# Side-chain swaps in a nanobody directed at the TBC1D2B PH domain

The surface covered by the nanobody lay on the PH domain of human TBC1 domain family member 2B. It consisted of strands bearing aromatic, aliphatic and acidic side chains, bordered by loops that supplied arginines and prolines, among other residues. All structures and changes in binding described here came from computation, not from measurement.

Target sequence: PARLCGYLQKLSGKGPLRGYRSRWFVFDARRCYLYYFKSPQDALPLGHLDIADACFSYQGPDEAAEPGTEPPAHFQVHSAGAVTVLKAPNRQLMTYWLQELQQKRW

Starting nanobody: EVQLVESGGGLVQAGGSLRLSCAASGFIDRIILMDWYRQAPGKQRVVVASIFSDGYTEYSNSVKGRFTISRDNAKNTVYLQMNSLKPEDTAVYYCAALEYSRGGTLEKYWGQGTQVTVSS

Here is the predicted structure of the unmutated complex.
């Protein structure tokens, strides 16, 4: 059982500065928090997401698929009245993160 | 490694106040949050207050409005000001620190605990 951590892109910023930025995520199952850092080497996180009461949403594998396009790899974390959009490197890793976050919060 | 030392526990009548202290020492540069936990007799150890490295604080519903967590960065000490104490607050209180280690793991350190007894 490896620790749940890895790079995800986080949609951040406002207005014209809004865009995906790479963040290093580390899940703390005891607190049920998902911390994110600028890099794995940074000492202090930029912030955290509360996973305990979070709801997750994502697009199904057949939705919006066009021939020759890759499956969607982003998902939304709905927590504390806010929505955070995360994007994994591919659909398989997105599914892995969703499964692990839903299972490990117990 | 990180060492945590609690102090300030004791016996107090209901309605009273106590201030707990937790002094941190060692390699503390990578501590991302510090907590106060408590463990009442026969119960599980539960978090009651947390302070993050950026100063953000959180409280359990059972202590909101009565307890205040704070930090003195110059002394590397976290405090728990406990007001309006109730017999239900009787517990061993533990200081804990969560470190994001250079090896990329989350490591938790615990103090030895300090007893708080609230008499009716």
């Amino acid at each position: 059982p490896a620790r749940l951590c890895g790079y995800l892109q986080k949609l951040s910023g406002k207005g014209p500065l809004r865009g995906y930025r790479s963040r290093w995520f580390v899940f703390d199952a005891r607190r049920c928090y998902l911390y994110y850092f600028k890099s794995p080497q940074d000492a202090l996180p930029l912030g955290h997401l509360d996973i305990a009461d979070a709801c997750f949403s994502y697009q199904g594998p057949d939705e919006a698929a066009e021939p020759g396009t890759e499956p969607p790899a982003h998902f939304q974390v709905h927590s504390a009245g806010a929505v955070t959009v995360l994007k994994a490197p591919n659909r398989q890793l997105m599914t892995y993160w969703l499964q692990e976050l839903q299972q490990k919060r117990w | 490694e990180v060492q945590l030392v609690e102090s300030g526990g004791g016996l107090v009548q209901a309605g009273g106040s106590l201030r707990l202290s937790c002094a941190a020492s060692g390699f503390i540069d990578r501590i991302i949050l510090m907590d106060w936990y408590r463990q009442a007799p026969g119960k599980q150890r539960v978090v009651v207050a947390s302070i993050f490295s950026d100063g953000y604080t959180e409280y359990s519903n059972s202590v909101k409005g009565r307890f205040t967590i704070s930090r003195d960065n110059a002394k590397n000490t976290v405090y728990l000001q406990m007001n309006s104490l109730k017999p239900e607050d009787t517990a061993v209180y533990y200081c804990a620190a969560l470190e994001y280690s250079r090896g990329g793991t989350l490591e938790k350190y615990w103090g030895q605990g300090t007893q708080v007894t609230v008499s009716s």

Each mutant was made from the best design so far and compared with it.

## Tyr56Ser

Tyr56, in the binder's CDR2, rested against target His48 and was replaced by serine. The prediction was that binding went up sharply, and the swap was carried forward. Ser56 only grazed His48. Elsewhere, binder Val47 met target Arg31, while binder Glu58 lost its salt bridge to that arginine, and binder Leu33 and Ser53 left target Tyr35 and Leu44. These contacts did not readily explain the gain, although removing the ring may have let the nanobody settle differently.

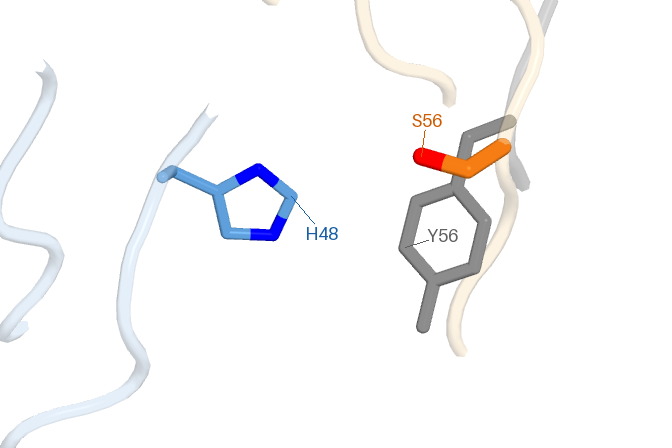
Tyr56Ser beside target His48, with the old side chain in gray, the new one in orange and the target residue in blue. Dashes in these pictures mark polar contacts in a single prediction; the text counts only contacts that most of the models share.

## Asp29Phe

Binder Asp29 in CDR1, which only brushed target Ala43 and Leu44, became phenylalanine. This mutant's predicted grip was far looser than before. No reliable bound arrangement emerged. The aspartate's sparse contacts could not account for that, but it may have helped to shape the loop.

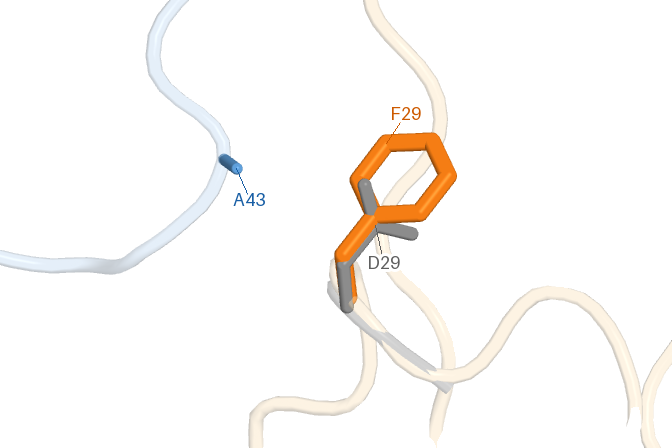
Asp29Phe, shown with target Ala43.

## Ile32Phe and Leu106Arg

Binder Ile32 in CDR1 lay against target Tyr35, Leu44 and Pro45, and binder Leu106 in CDR3 against target Val26 and Asp28. Swapping in phenylalanine and arginine, respectively, was expected to leave a much weaker binder. The complex could not be modelled with confidence. The ring may have crowded one patch, or the charge may have been poorly accommodated at the other, but the effects were not separable.

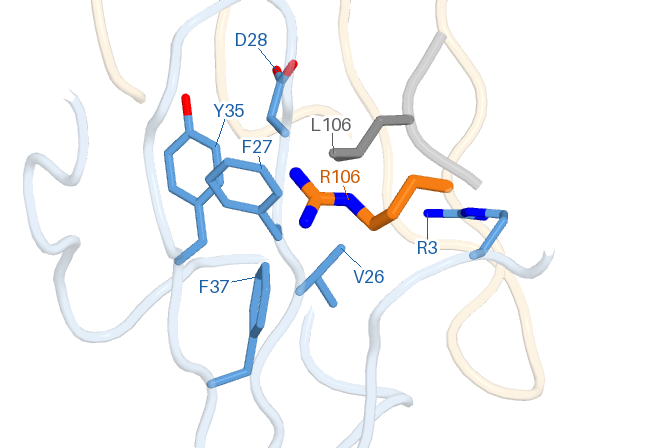
Leu106Arg, shown with target Arg3, Val26, Phe27, Asp28, Tyr35 and Phe37.

## Arg30Asn

The binder's own Arg30, a CDR1 residue leaning on target Ala43, was changed to asparagine. The mutant was assessed as probably a far worse binder. Its placement on the target was uncertain. Asparagine may have been too short to reach the target loop, and the lost charge could also have mattered near target Asp42.

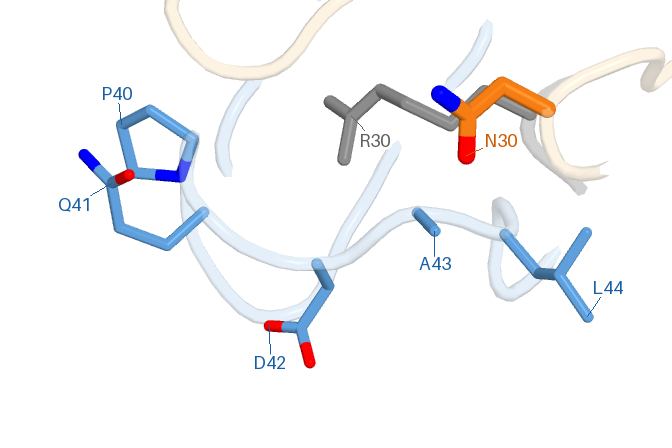
Binder Arg30Asn, shown with target Pro40, Gln41, Asp42, Ala43 and Leu44.

## Leu106Trp

Binder Leu106, in contact with target Val26 and Asp28, was next changed alone, to tryptophan. The computed verdict was a steep fall in binding. No dependable structure was available to show new contacts, but the bulky indole plausibly exceeded the space that leucine occupied against the strand.

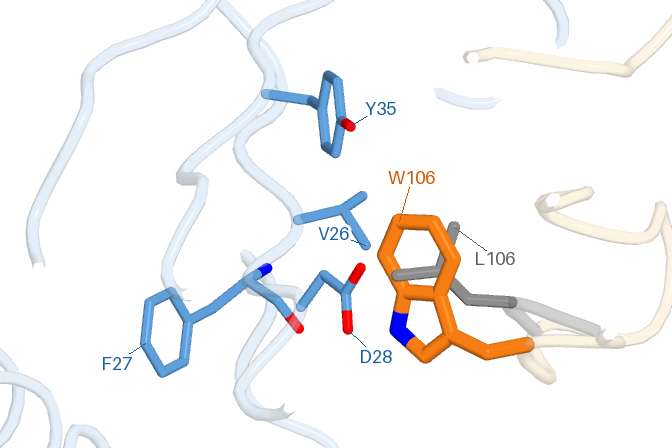
Leu106Trp laid onto the earlier design's pose, with target Val26, Phe27, Asp28 and Tyr35.

## Asp35Gly and Leu98Arg

Binder Asp35 in CDR1, salt-bridged to target Arg31, became glycine, while binder Leu98 in CDR3, seated on target Tyr35, became arginine. The modelled hold on the target was much looser. The mutant found no convincing position. Removing an acid and adding a base near the target's arginines could have caused repulsion, although neither swap could be blamed individually.

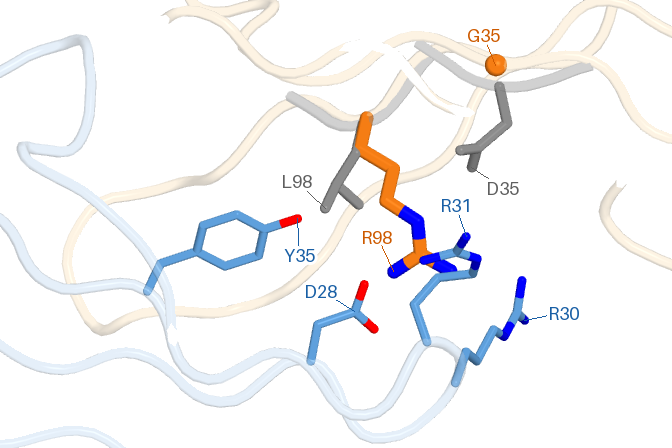
Leu98Arg and Asp35Gly laid onto the earlier design's pose, with target Asp28, Arg30, Arg31 and Tyr35.

## Lys108Asp

Lys108, in the binder's CDR3, made only glancing contact with target Arg30 and Arg31. Swapping in aspartate was predicted to give a stronger binder, and it joined Ser56 in the best design so far. Asp108 formed salt bridges with both arginines, so the likely benefit was attraction where like charges had faced each other. Binder Leu33 and Ser53 also regained their packing, while binder Ser50 and Glu58 lost hydrogen bonds to target Arg31 and Tyr33, respectively.

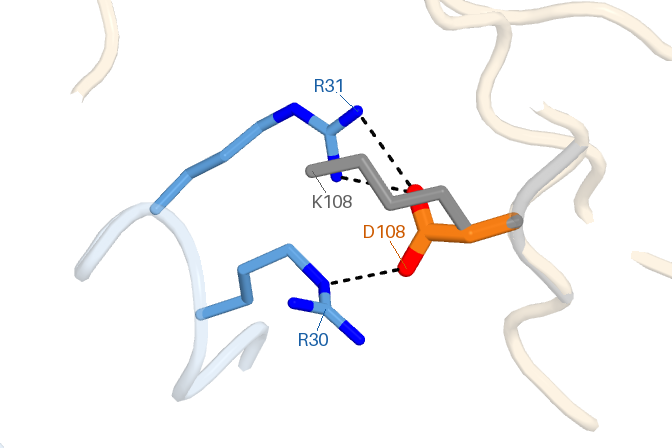
Lys108Asp, shown with target Arg30 and Arg31.

## Tyr100Gln

Binder Tyr100 in CDR3 nestled against target Phe37 and Pro40, and hydrogen-bonded to target Trp24 and the Pro40 backbone. Its glutamine mutant was classed by the prediction as a much poorer binder. Gln100 still touched Phe37 and bonded to the target backbone at Pro40 and Asp42, but the Trp24 bond and the packing against Pro40 were gone. New bonds from binder Arg30 to the same loop did not compensate, suggesting that this site favored a broad aromatic ring over a flexible amide.

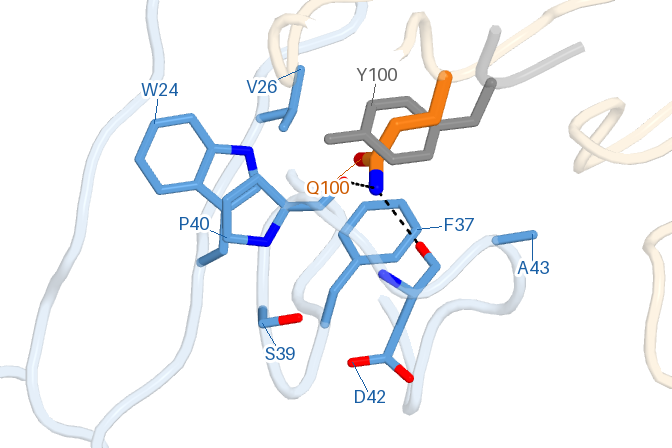
Tyr100Gln, shown with target Trp24, Val26, Phe37, Ser39, Pro40, Asp42 and Ala43.

## Gly104Asp

Binder Gly104 in CDR3, whose backbone hydrogen-bonded to target Arg3, was replaced by aspartate. Predicted binding was essentially flat, and glycine was retained. Asp104 lacked the Arg3 bond and scarcely reached target Cys5. The backbone of binder Gly103 took over hydrogen bonding to target Trp24 from binder Tyr100, which also eased away from target Pro40. The loop seemed to have traded one arrangement for a comparable one.

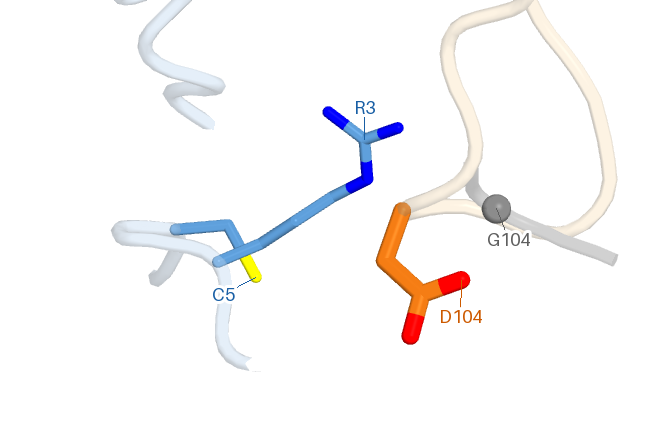
Gly104Asp, shown with target Arg3 and Cys5.

## Asp108Ser

Binder Asp108, the salt-bridge partner of target Arg30 and Arg31, became serine. The mutant's computed grip slackened greatly. Ser108 offered only a hydrogen bond to target Arg30, and a new salt bridge from binder Asp35 to that arginine did not make up the difference. Position 108 therefore appeared to benefit from a negative charge, beyond the mere absence of lysine.

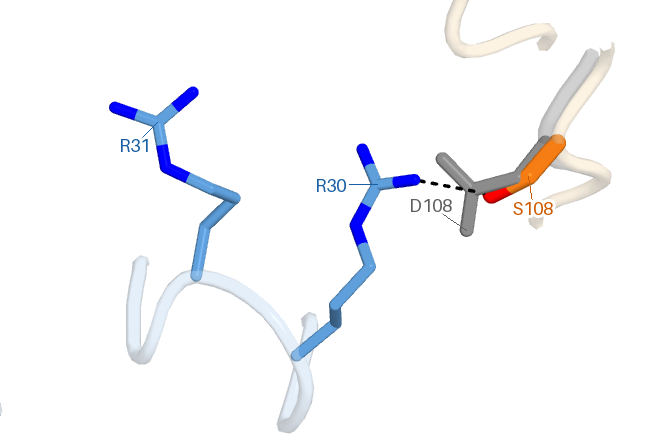
Asp108Ser, shown with target Arg30 and Arg31.

## Leu106Ile

In the best design so far, binder Leu106 touched target Val26, Asp28 and Tyr35. Exchanging it for its isomer, isoleucine, was expected to weaken the binder severely. Ile106 kept only the Val26 contact, and binder Leu33 and Ser53 parted from target Tyr35 and Leu44. Branching closer to the backbone probably spoiled the fit, implying that shape mattered here as well as hydrophobicity.

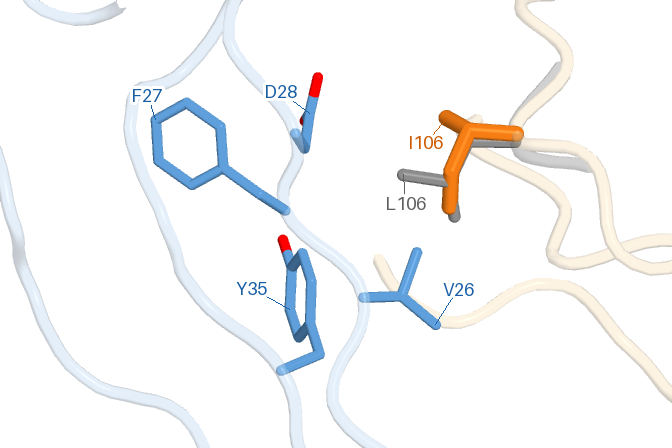
Leu106Ile, shown with target Val26, Phe27, Asp28 and Tyr35.

## Leu33Phe

Binder Leu33 in CDR1, which sat against target Arg31 and Tyr35, was enlarged to phenylalanine. The result was marked as a far worse binder in the prediction. No trustworthy complex was obtained, perhaps because a rigid ring could not fit between those side chains.

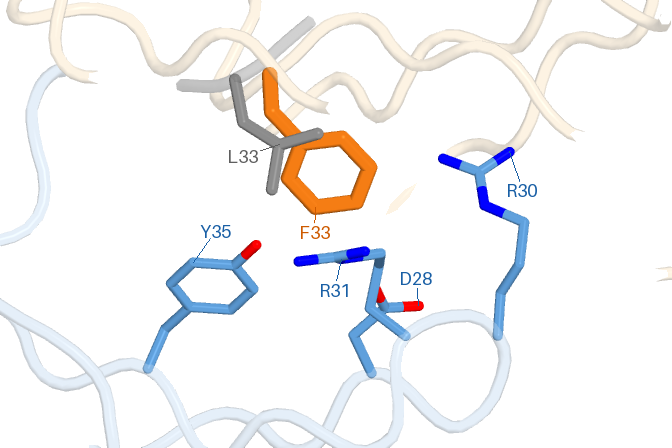
Leu33Phe, shown with target Asp28, Arg30, Arg31 and Tyr35.

## Gly104Ala

Binder Gly104, with its backbone bond to target Arg3, was this time changed to alanine. The computed call was that binding went down. Ala104 made no consistent contact, binder Leu33 and Leu106 lost target Tyr35, and binder Ser53 lost target Leu44. Because aspartate had been tolerated without the Arg3 bond, neither that bond nor a strict need for glycine explained the decline. The packing lost elsewhere may have contributed.

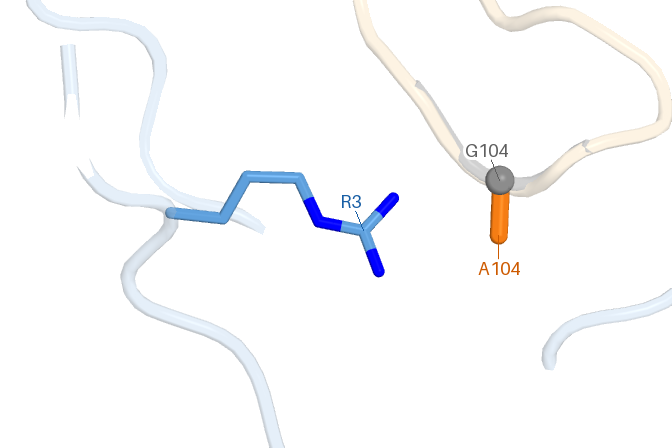
Gly104Ala, shown with target Arg3.

## Asp35Trp and Glu58Lys

Binder Asp35, paired with target Arg31, became tryptophan, and binder Glu58 in CDR2 became lysine. The glutamate had touched target Tyr33 and hydrogen-bonded to target His48, while lying near the like charge of target Asp50. The mutant's predicted grip was tighter than before, and both swaps were kept. Trp35 lay against Arg31, and Lys58 formed a salt bridge with Asp50. Binder Leu98 and Tyr100 gained contact with target Asp28 and Val26, whereas binder Leu33 and Ser53 lost their packing. Charge reversal and an aromatic face against arginine were both plausible benefits, but neither was tested alone.

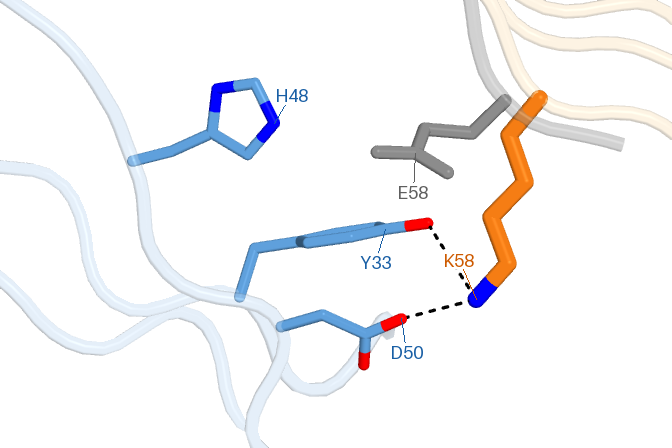
Glu58Lys, shown with target Tyr33, His48 and Asp50.

## Asp29Arg

Binder Asp29 still only skimmed target Ala43 and Leu44. Putting arginine in its place was predicted to leave a far weaker binder. The bound arrangement was unresolved, as it had been with phenylalanine. Contacts explained neither result, though both were consistent with CDR1 relying on a small or acidic residue here.

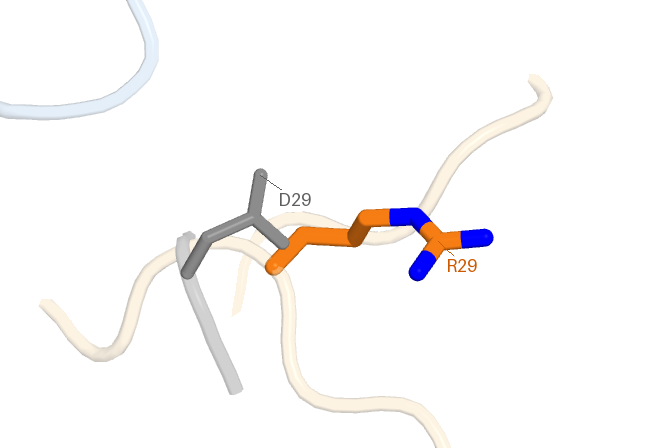
Asp29Arg laid onto the earlier design's pose, with no target residue near enough to be drawn.

## Lys58Glu and Leu106Val

Binder Lys58, salt-bridged to target Asp50, was returned to glutamate, and binder Leu106, resting on target Val26 and Asp28, was shortened to valine. The prediction labelled this a much worse binder. It could not be placed securely on the target. Renewed repulsion from Asp50 and a shorter side chain branched like isoleucine were both reasonable causes, and their shares remained unknown.

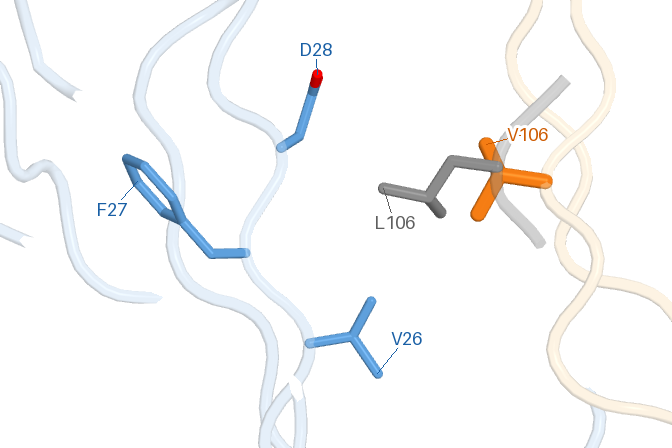
Leu106Val laid onto the earlier design's pose, with target Val26, Phe27 and Asp28.

## The preferences of the target surface

The best design overall carried Tyr56Ser, Lys108Asp, Asp35Trp and Glu58Lys, and was predicted to bind far better than the starting nanobody, with a confidently modelled interface.

Final sequence: EVQLVESGGGLVQAGGSLRLSCAASGFIDRIILMWWYRQAPGKQRVVVASIFSDGSTKYSNSVKGRFTISRDNAKNTVYLQMNSLKPEDTAVYYCAALEYSRGGTLEDYWGQGTQVTVSS

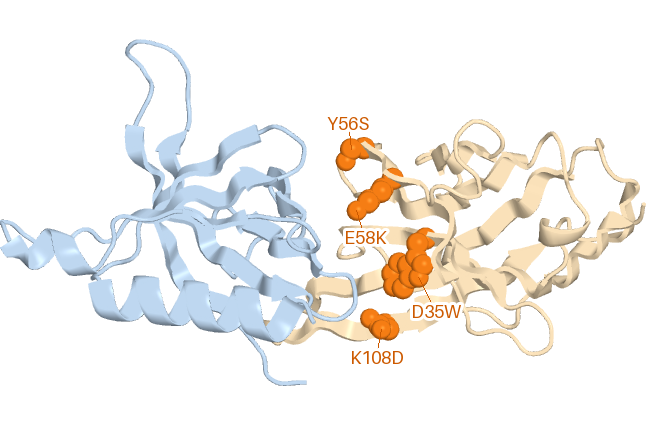
The whole final complex, with the target in pale blue, the binder in pale orange and the side chains that differ from the start as orange spheres.

The predictions favored a closely fitted hydrophobic center. Binder Ile32 covered target Tyr35, Leu44 and Pro45; binder Phe52 met target Tyr33, Tyr35 and His48; and binder Leu98 lay on target Asp28 and Tyr35. Leucine was preferred at binder position 106, against target Val26 and Asp28. Tyrosine suited position 100, where it combined packing against target Val26 and Phe37 with hydrogen bonds to target Trp24 and the Pro40 backbone.

Around this center, the predictions favored complementary charge. An acid at binder position 108 faced target Arg30 and Arg31, and lysine at 58 faced target Asp50, the latter supported only in combination with tryptophan at 35 against target Arg31. A small serine was preferred to tyrosine at binder position 56, and binder Asp29 and Arg30 were best left unchanged. The binder swaps to avoid, by the same predictions, were added bulk at 33 or 106, altered branching at 106, loss of the ring at 100, alanine at 104, and a neutral or positive side chain at 108.